# A nanobody against a Uliginosibacterium response regulator

The target surface examined here comprised a helix near the N-terminus and, beside it, a strand and loop leading into the C-terminal helix. It belonged to a response regulator transcription factor from Uliginosibacterium, possibly represented by a single domain, and the binder was a 116-residue nanobody. All structures and effects on binding were computed by structure prediction, and none was measured.

Target sequence: MGKRILIVDDDSKIASSIEFLLRREGHDVEVVTSASDAIECVEEFWPALAFVATHLPDRDGYELCAALRAIPTEAPPHLVLVSPAVDDAVKARGSAAGADDFVQYPLVTLELLARVRPILEK

Starting nanobody: EVQLVESGGGLVQAGGSLRLSCAASGSISDVLNVGWYRQAPGKQRVVVASIFFDDVINYSNSVKGRFTISRDNAKNTVYLQMNSLKPEDTAVYYCWLDDFDDNLYWGQGTQVTVSS

The predicted pose of the binder on its target:
Amino acid sequence: MGKRILIVDDDSKIASSIEFLLRREGHDVEVVTSASDAIECVEEFWPALAFVATHLPDRDGYELCAALRAIPTEAPPHLVLVSPAVDDAVKARGSAAGADDFVQYPLVTLELLARVRPILEK
Amino acid sequence: EVQLVESGGGLVQAGGSLRLSCAASGSISDVLNVGWYRQAPGKQRVVVASIFFDDVINYSNSVKGRFTISRDNAKNTVYLQMNSLKPEDTAVYYCWLDDFDDNLYWGQGTQVTVSS
Repeated sequence: MGKRILIVDDDSKIASSIEFLLRREGHDVEVVTSASDAIECVEEFWPALAFVATHLPDRDGYELCAALRAIPTEAPPHLVLVSPAVDDAVKARGSAAGADDFVQYPLVTLELLARVRPILEK
Repeated sequence: EVQLVESGGGLVQAGGSLRLSCAASGSISDVLNVGWYRQAPGKQRVVVASIFFDDVINYSNSVKGRFTISRDNAKNTVYLQMNSLKPEDTAVYYCWLDDFDDNLYWGQGTQVTVSS
């Protein structure tokens, strides 16, 4: 069965690429372009998986991850930071903010799918 | 099975240009994604450019404005035009191809060395 997936990225090329891949897998995908829109969206669309860009127009993606983790839930989403570089500093900051995983763009699509399919299928 | 063979690497001075080619043994017109990644010694692999099936092109920030990815479906070849090269672009460059049947292919790589 399809899962609910949120994409938070104002780069339309990156967002549309991830959206296409996950809709093709049968998932229900919402795309928003700001942190404030993401917070509004999750009130009615609680995701199993969220992709959060590290740079957003209103606040950074690390702050958004922390905000999403602060929302009480019995079903915490798997949080993936999307970054142009995934070095030790990005991983340390992202983990401290509550991110579970990291992807660097541009993507190798099957590597992304291999990472997320096990999360989404269980 | 698709085989990919990269060529066009070499030694070049900083500020110079190179054009990499990736010849595929099969059609590249009906594939999910093609692209280039690079790996410097002791570093993690990084993807530098990709073309999706709908011709959406993405670049890493480190190469935007300097590199151009393209393809020629009649020749089953993917290209990477690399301009304004910097020493930090030194790496082995690999092309890859994802198809719609969950197969991932990549080549053996071609060395690019940029001297200061």

Residues were numbered sequentially along each chain, not by an antibody scheme. Each step mutated the incumbent, the best binder up to that point, and was compared with it.

## The CDR2 and CDR3 loops

The starting design had no reliable pose, so its residues had no assignable contacts. Step 1 introduced S50D and F52Q in CDR2. Predicted binding under these mutations was impaired, and they were dropped. The variant also lacked a reliable pose, leaving the cause unknown.

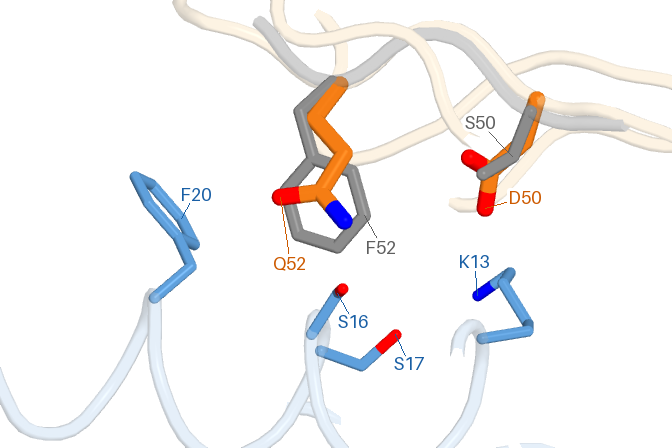
S50D and F52Q near target Lys13, Ser17 and Phe20, with old side chains in gray (superposed on the new pose), new ones in orange and target residues in blue. Only one of the repeated predictions is pictured each time, with dashes for its possible hydrogen bonds; the discussion ignores those that don't recur across predictions.

Step 2 made N58F, also in CDR2. The binder bearing it was predicted to engage the target less tightly than the incumbent and was set aside. No dependable placement emerged to show why.

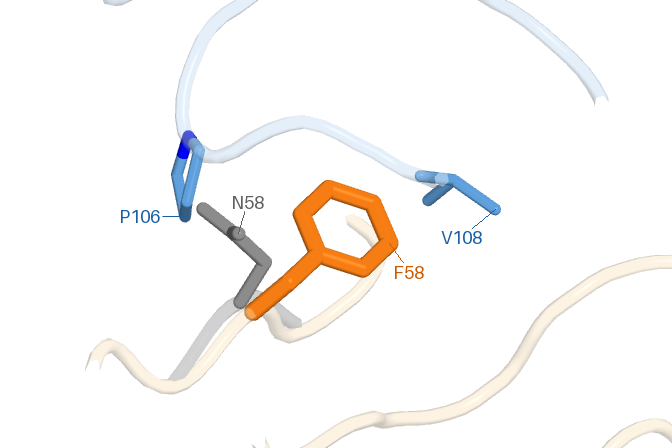
N58F near target Pro106 and Val108, with the old binder superposed on the new pose.

Step 3 paired S50R in CDR2 with D102Y in CDR3. The variant was expected to bind less strongly and was not kept. Its pose was uncertain, and the two effects could not be separated.

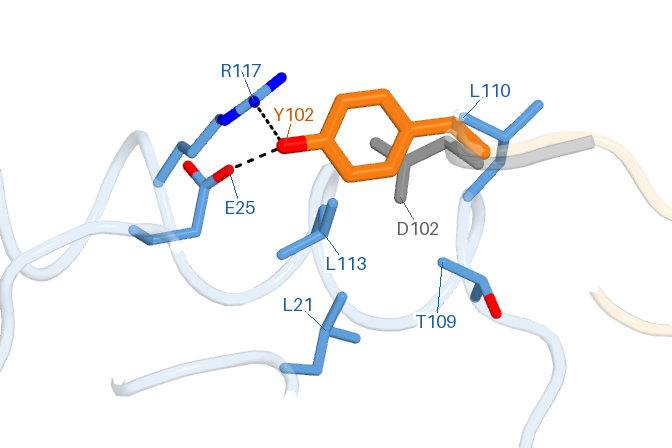
D102Y near target Leu21, Leu110 and Arg117, with the old binder superposed on the new pose.

Step 4 placed L104H in CDR3. The complex was predicted to form less readily, so Leu104 stayed. The binder's position remained unresolved.

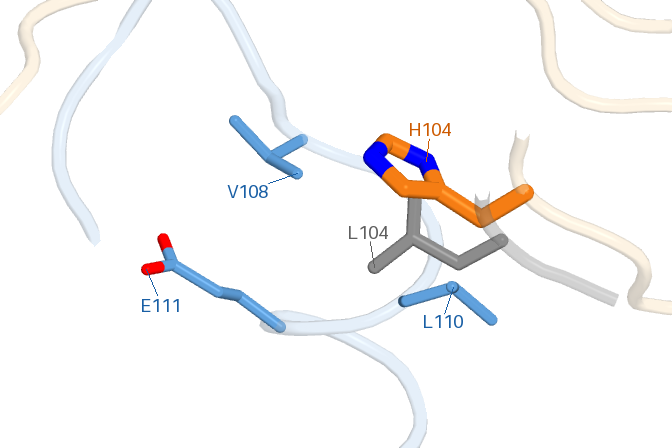
L104H near target Val108, Leu110 and Glu111.

Step 5 made D98E, lengthening an acidic CDR3 side chain by one methylene. The mutation greatly boosted predicted affinity and was adopted. In a now well-defined pose, Glu98 packed against target Val108, Thr109 and Leu110 and hydrogen-bonded to Thr109 and to the backbone of Thr109 and Leu110. Backbone NH groups at the start of a helix suit a carboxylate, and glutamate probably reached them where aspartate fell short.

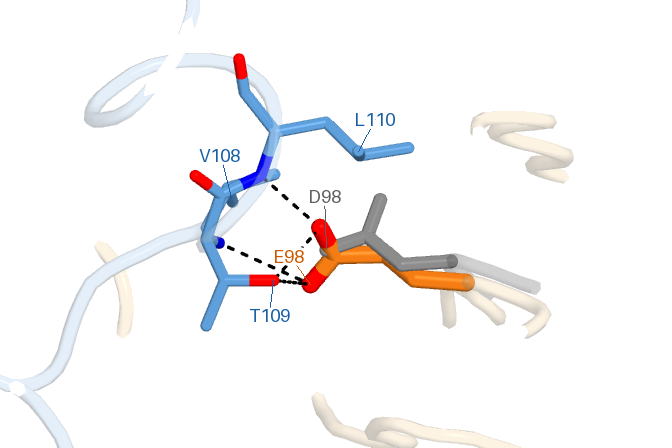
D98E with target Val108, Thr109 and Leu110.

Step 6 combined S50W, at a serine that grazed target Pro106, with E98V, at the hydrogen-bonding glutamate. Modelled binding was severely impaired, and the pair was rejected. The defined pose vanished. Valine could not have supplied the carboxylate's hydrogen bonds, although the bulky tryptophan may also have contributed.

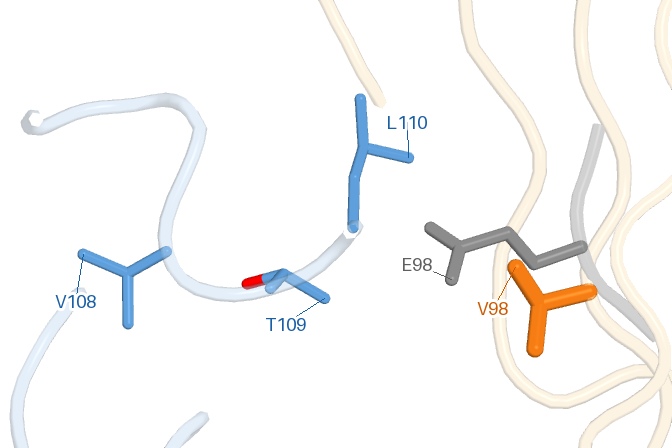
E98V with target Val108, Thr109 and Leu110.

## CDR1 and the residues around CDR2

Step 7 made L32T in CDR1, where leucine lay against target Phe20 and Leu21. This binder was predicted to engage far less tightly and was discarded. It could no longer be placed with confidence, possibly because a short, polar side chain covered that hydrophobic patch poorly.

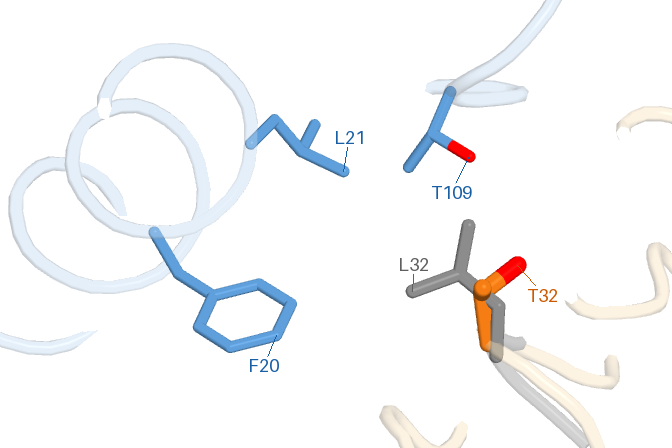
L32T near target Phe20 and Leu21, with the variant superposed on the earlier pose.

Step 8 introduced I57T in CDR2 and N103S in CDR3, whose original residues only brushed target Lys13 and Leu110, respectively. The variant was expected to bind more strongly and became the incumbent. Thr57 hydrogen-bonded through its backbone to Lys13, while Ser103 remained marginal. Binder Leu32 gained target Leu110, and binder Asp102 formed a salt bridge with target Arg24, though close to the like-charged Glu25. Binder Phe100 lost its packing on Arg24. The benefit may have come from a small overall adjustment and could not be assigned to either mutation.

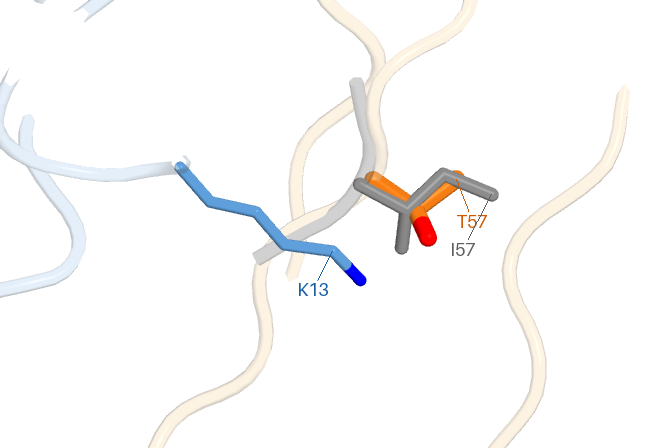
I57T beside target Lys13.

Step 9 made S50A and Y59R at CDR2 positions that lightly touched target Pro106. The complex was predicted to form far less readily, and neither mutation was retained. The pose became unreliable, a loss that such faint original contacts did not explain.

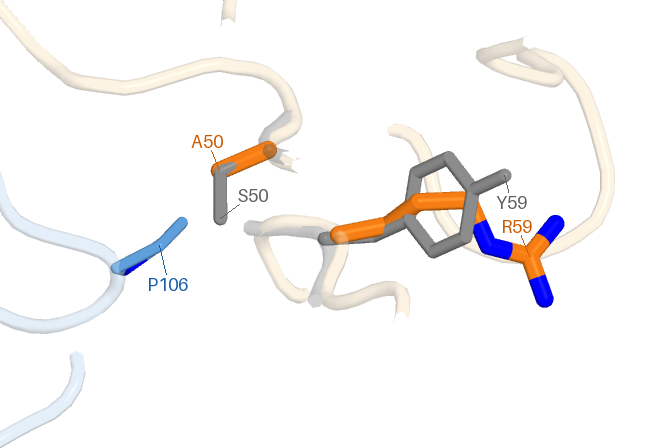
S50A and Y59R near target Pro106, with the variant superposed on the earlier pose.

Step 10 combined F53W and Y59F in CDR2, where Phe53 rested on target Phe20 and Tyr59 grazed Pro106. The mutations left predicted affinity about the same, and the incumbent stood. Trp53 packed on target Ser17 and hydrogen-bonded to the Ser16 backbone, while Phe59 stayed peripheral. Binder Asn33 gained hydrogen bonds to target Ser17 and Thr109, but binder Phe52 lost its packing on both, and Leu32 traded target Phe20 for Ser17. Gains and losses apparently balanced.

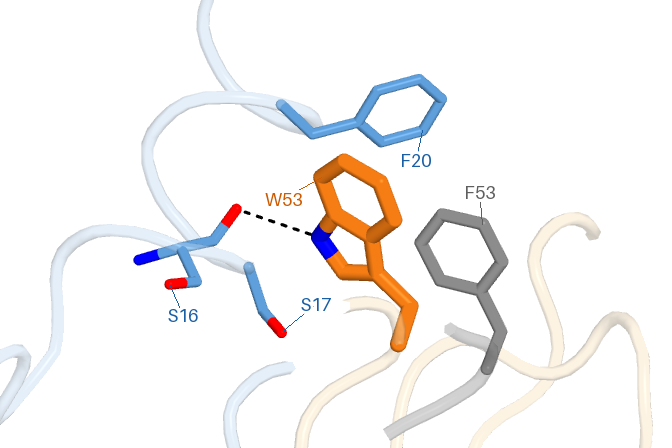
F53W with target Ser16, Ser17 and Phe20.

Step 11 introduced V56A in CDR2, at a valine packed on target Lys13, and D99P in CDR3, at an aspartate that skimmed target Leu110. Predicted binding was impaired, and both were dropped. Neither new residue kept a steady contact. Binder Asn33 gained a hydrogen bond to the target's Leu107 backbone, but binder Leu32, Val47 and Phe52 each lost some packing. The smaller alanine or the constraining proline could have been responsible.

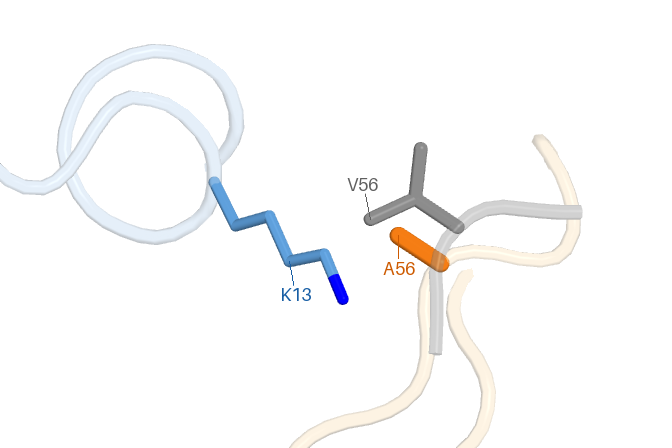
V56A beside target Lys13.

Step 12 returned to N58F, with Asn58 now packed against target Pro106. The binder bearing it was predicted to engage more tightly and replaced the incumbent. Phe58 contacted target Lys13, Ile14, Tyr105 and Pro106, spanning helix and loop. Binder Phe100 regained target Arg24, while Asp102 left Arg24 and Glu25, and Leu32 left Leu110. The contrast with step 2 suggested that the ring helped only once the binder had a settled pose.

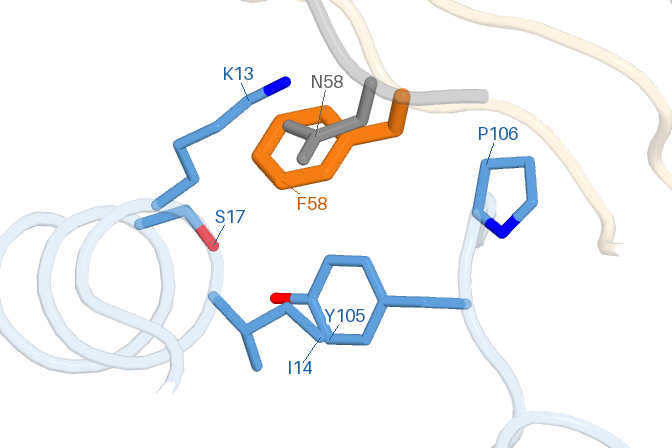
N58F with target Lys13, Ile14, Tyr105 and Pro106.

## Nonpolar positions across the loops

Step 13 made W96F in CDR3, where tryptophan lay on target Val108. The variant was expected to bind far less strongly and was rejected. It had no reliable pose, suggesting that the larger indole was needed to reach Val108 or to support its own loop.

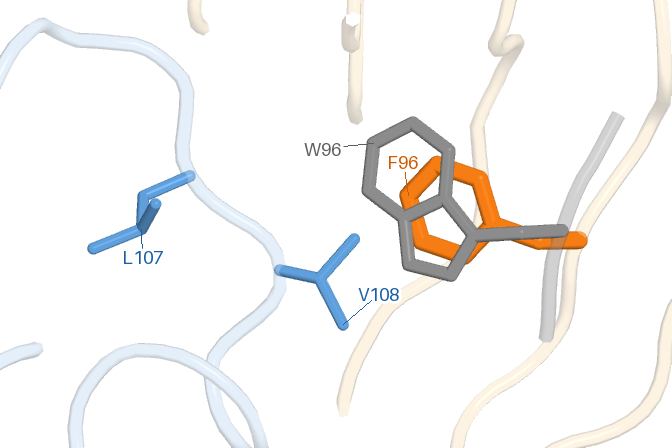
W96F near target Leu107 and Val108.

Step 14 made F52L in CDR2, replacing a ring that covered target Ser17, Phe20 and Leu21. The complex was predicted to form much less readily, so Phe52 stayed. Leu52 merely brushed Ser17. Hydrophobicity alone seemed insufficient without the ring's breadth.

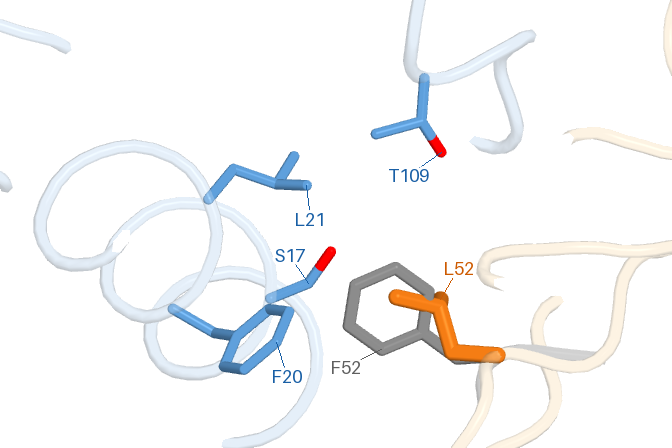
F52L with target Ser17, Phe20 and Leu21.

Step 15 introduced L32M in CDR1, where leucine now packed on target Leu21. The mutation severely compromised predicted affinity and was not kept. Met32 touched both Phe20 and Leu21, so the contacts did not explain the loss. Together with L32T, it suggested a preference for leucine's particular shape.

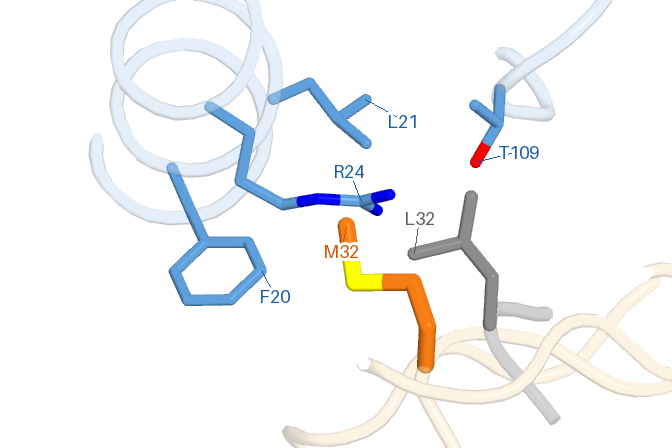
L32M with target Phe20, Leu21 and Arg24.

Step 16 made F100V in CDR3, where phenylalanine packed on target Phe20 and Arg24 and hydrogen-bonded to Arg24 through its backbone. Modelled binding was greatly impaired, and the incumbent remained. Val100 kept the hydrogen bond but none of the packing, pointing to the ring as the important feature.

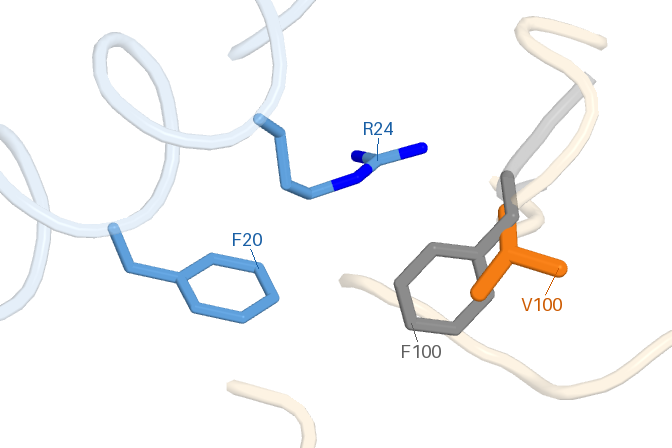
F100V with target Phe20 and Arg24.

Step 17 made F58W, enlarging the CDR2 ring that sat among target Lys13, Ile14, Tyr105 and Pro106. This binder was predicted to engage far less tightly and was discarded. Its placement became uncertain, perhaps because the indole was too large for the site.

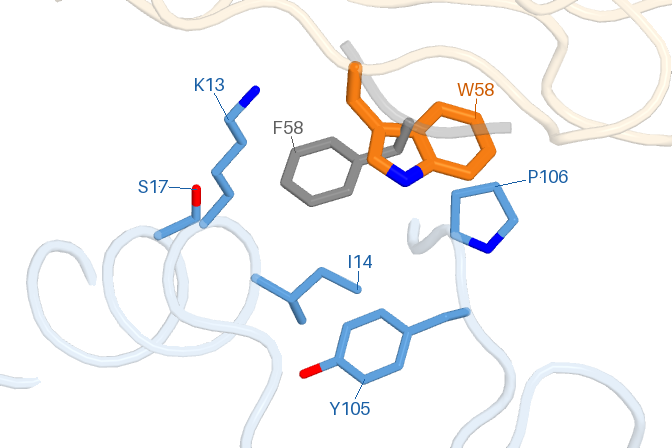
F58W near target Lys13, Ile14, Tyr105 and Pro106.

Step 18 paired V34L in CDR1 with D99R in CDR3, at positions lacking steady target contacts. The variant was expected to bind more strongly and became the incumbent. Neither new residue made a steady contact either, although binder Asn33 gained packing on target Thr109. An indirect effect on loop shape or charge was plausible, but neither mutation was tested alone.

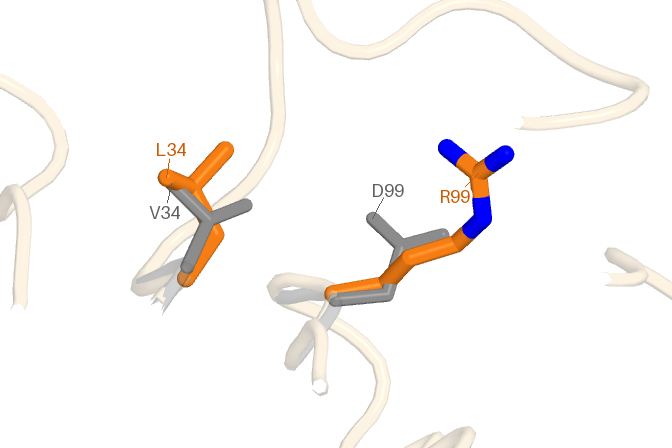
V34L and D99R, with no target residue close enough to be drawn.

Step 19 made the reversion F58N, removing the ring from target Lys13, Ile14 and Pro106. The complex was predicted to form far less readily, and Phe58 was retained. Asn58 touched Lys13 and Tyr105 but not Ile14 or Pro106, consistent with a site best filled by a ring of intermediate size.

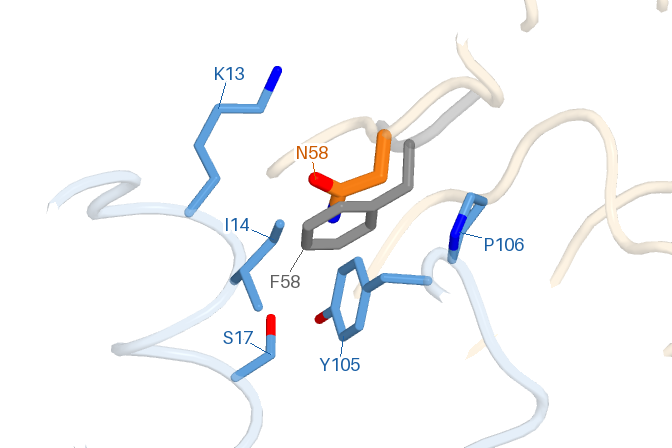
F58N with target Lys13, Ile14, Tyr105 and Pro106.

## The assembled interface

The best design came from step 18 and carried V34L, I57T, N58F, D98E, D99R and N103S. It had a confidently modelled interface and was predicted to bind far better than the starting nanobody.

Final nanobody: EVQLVESGGGLVQAGGSLRLSCAASGSISDVLNLGWYRQAPGKQRVVVASIFFDDVTFYSNSVKGRFTISRDNAKNTVYLQMNSLKPEDTAVYYCWLERFDDSLYWGQGTQVTVSS

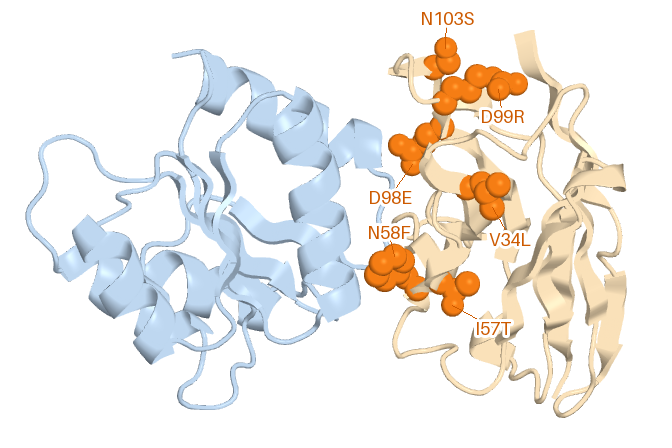
The whole final complex, with the target in pale blue, the binder in pale orange and side chains that differ from the start as orange spheres.

On this target, the predictions favored a glutamate at binder position 98, hydrogen-bonded to the helix start at target Thr109 and Leu110, with binder Trp96 on the adjacent Val108. On the N-terminal helix, they favored nonpolar cover of target Phe20 and Leu21 by binder Leu32 and Phe52, and of Phe20 and Arg24 by Phe100. Phenylalanine was the preferred residue tested at binder position 58, between target Lys13, Ile14 and Pro106. Salt bridges from binder Arg45 to target Glu111 and from binder Asp102 to target Arg117 were also modelled, though their value was not isolated.

The predictions disfavored shortening the acid at binder position 98, shrinking the aromatic side chains at 52, 96 or 100, replacing Leu32 with threonine or methionine, and putting asparagine or tryptophan at 58 in the settled pose. At these positions, size and shape appeared to matter as much as chemical class.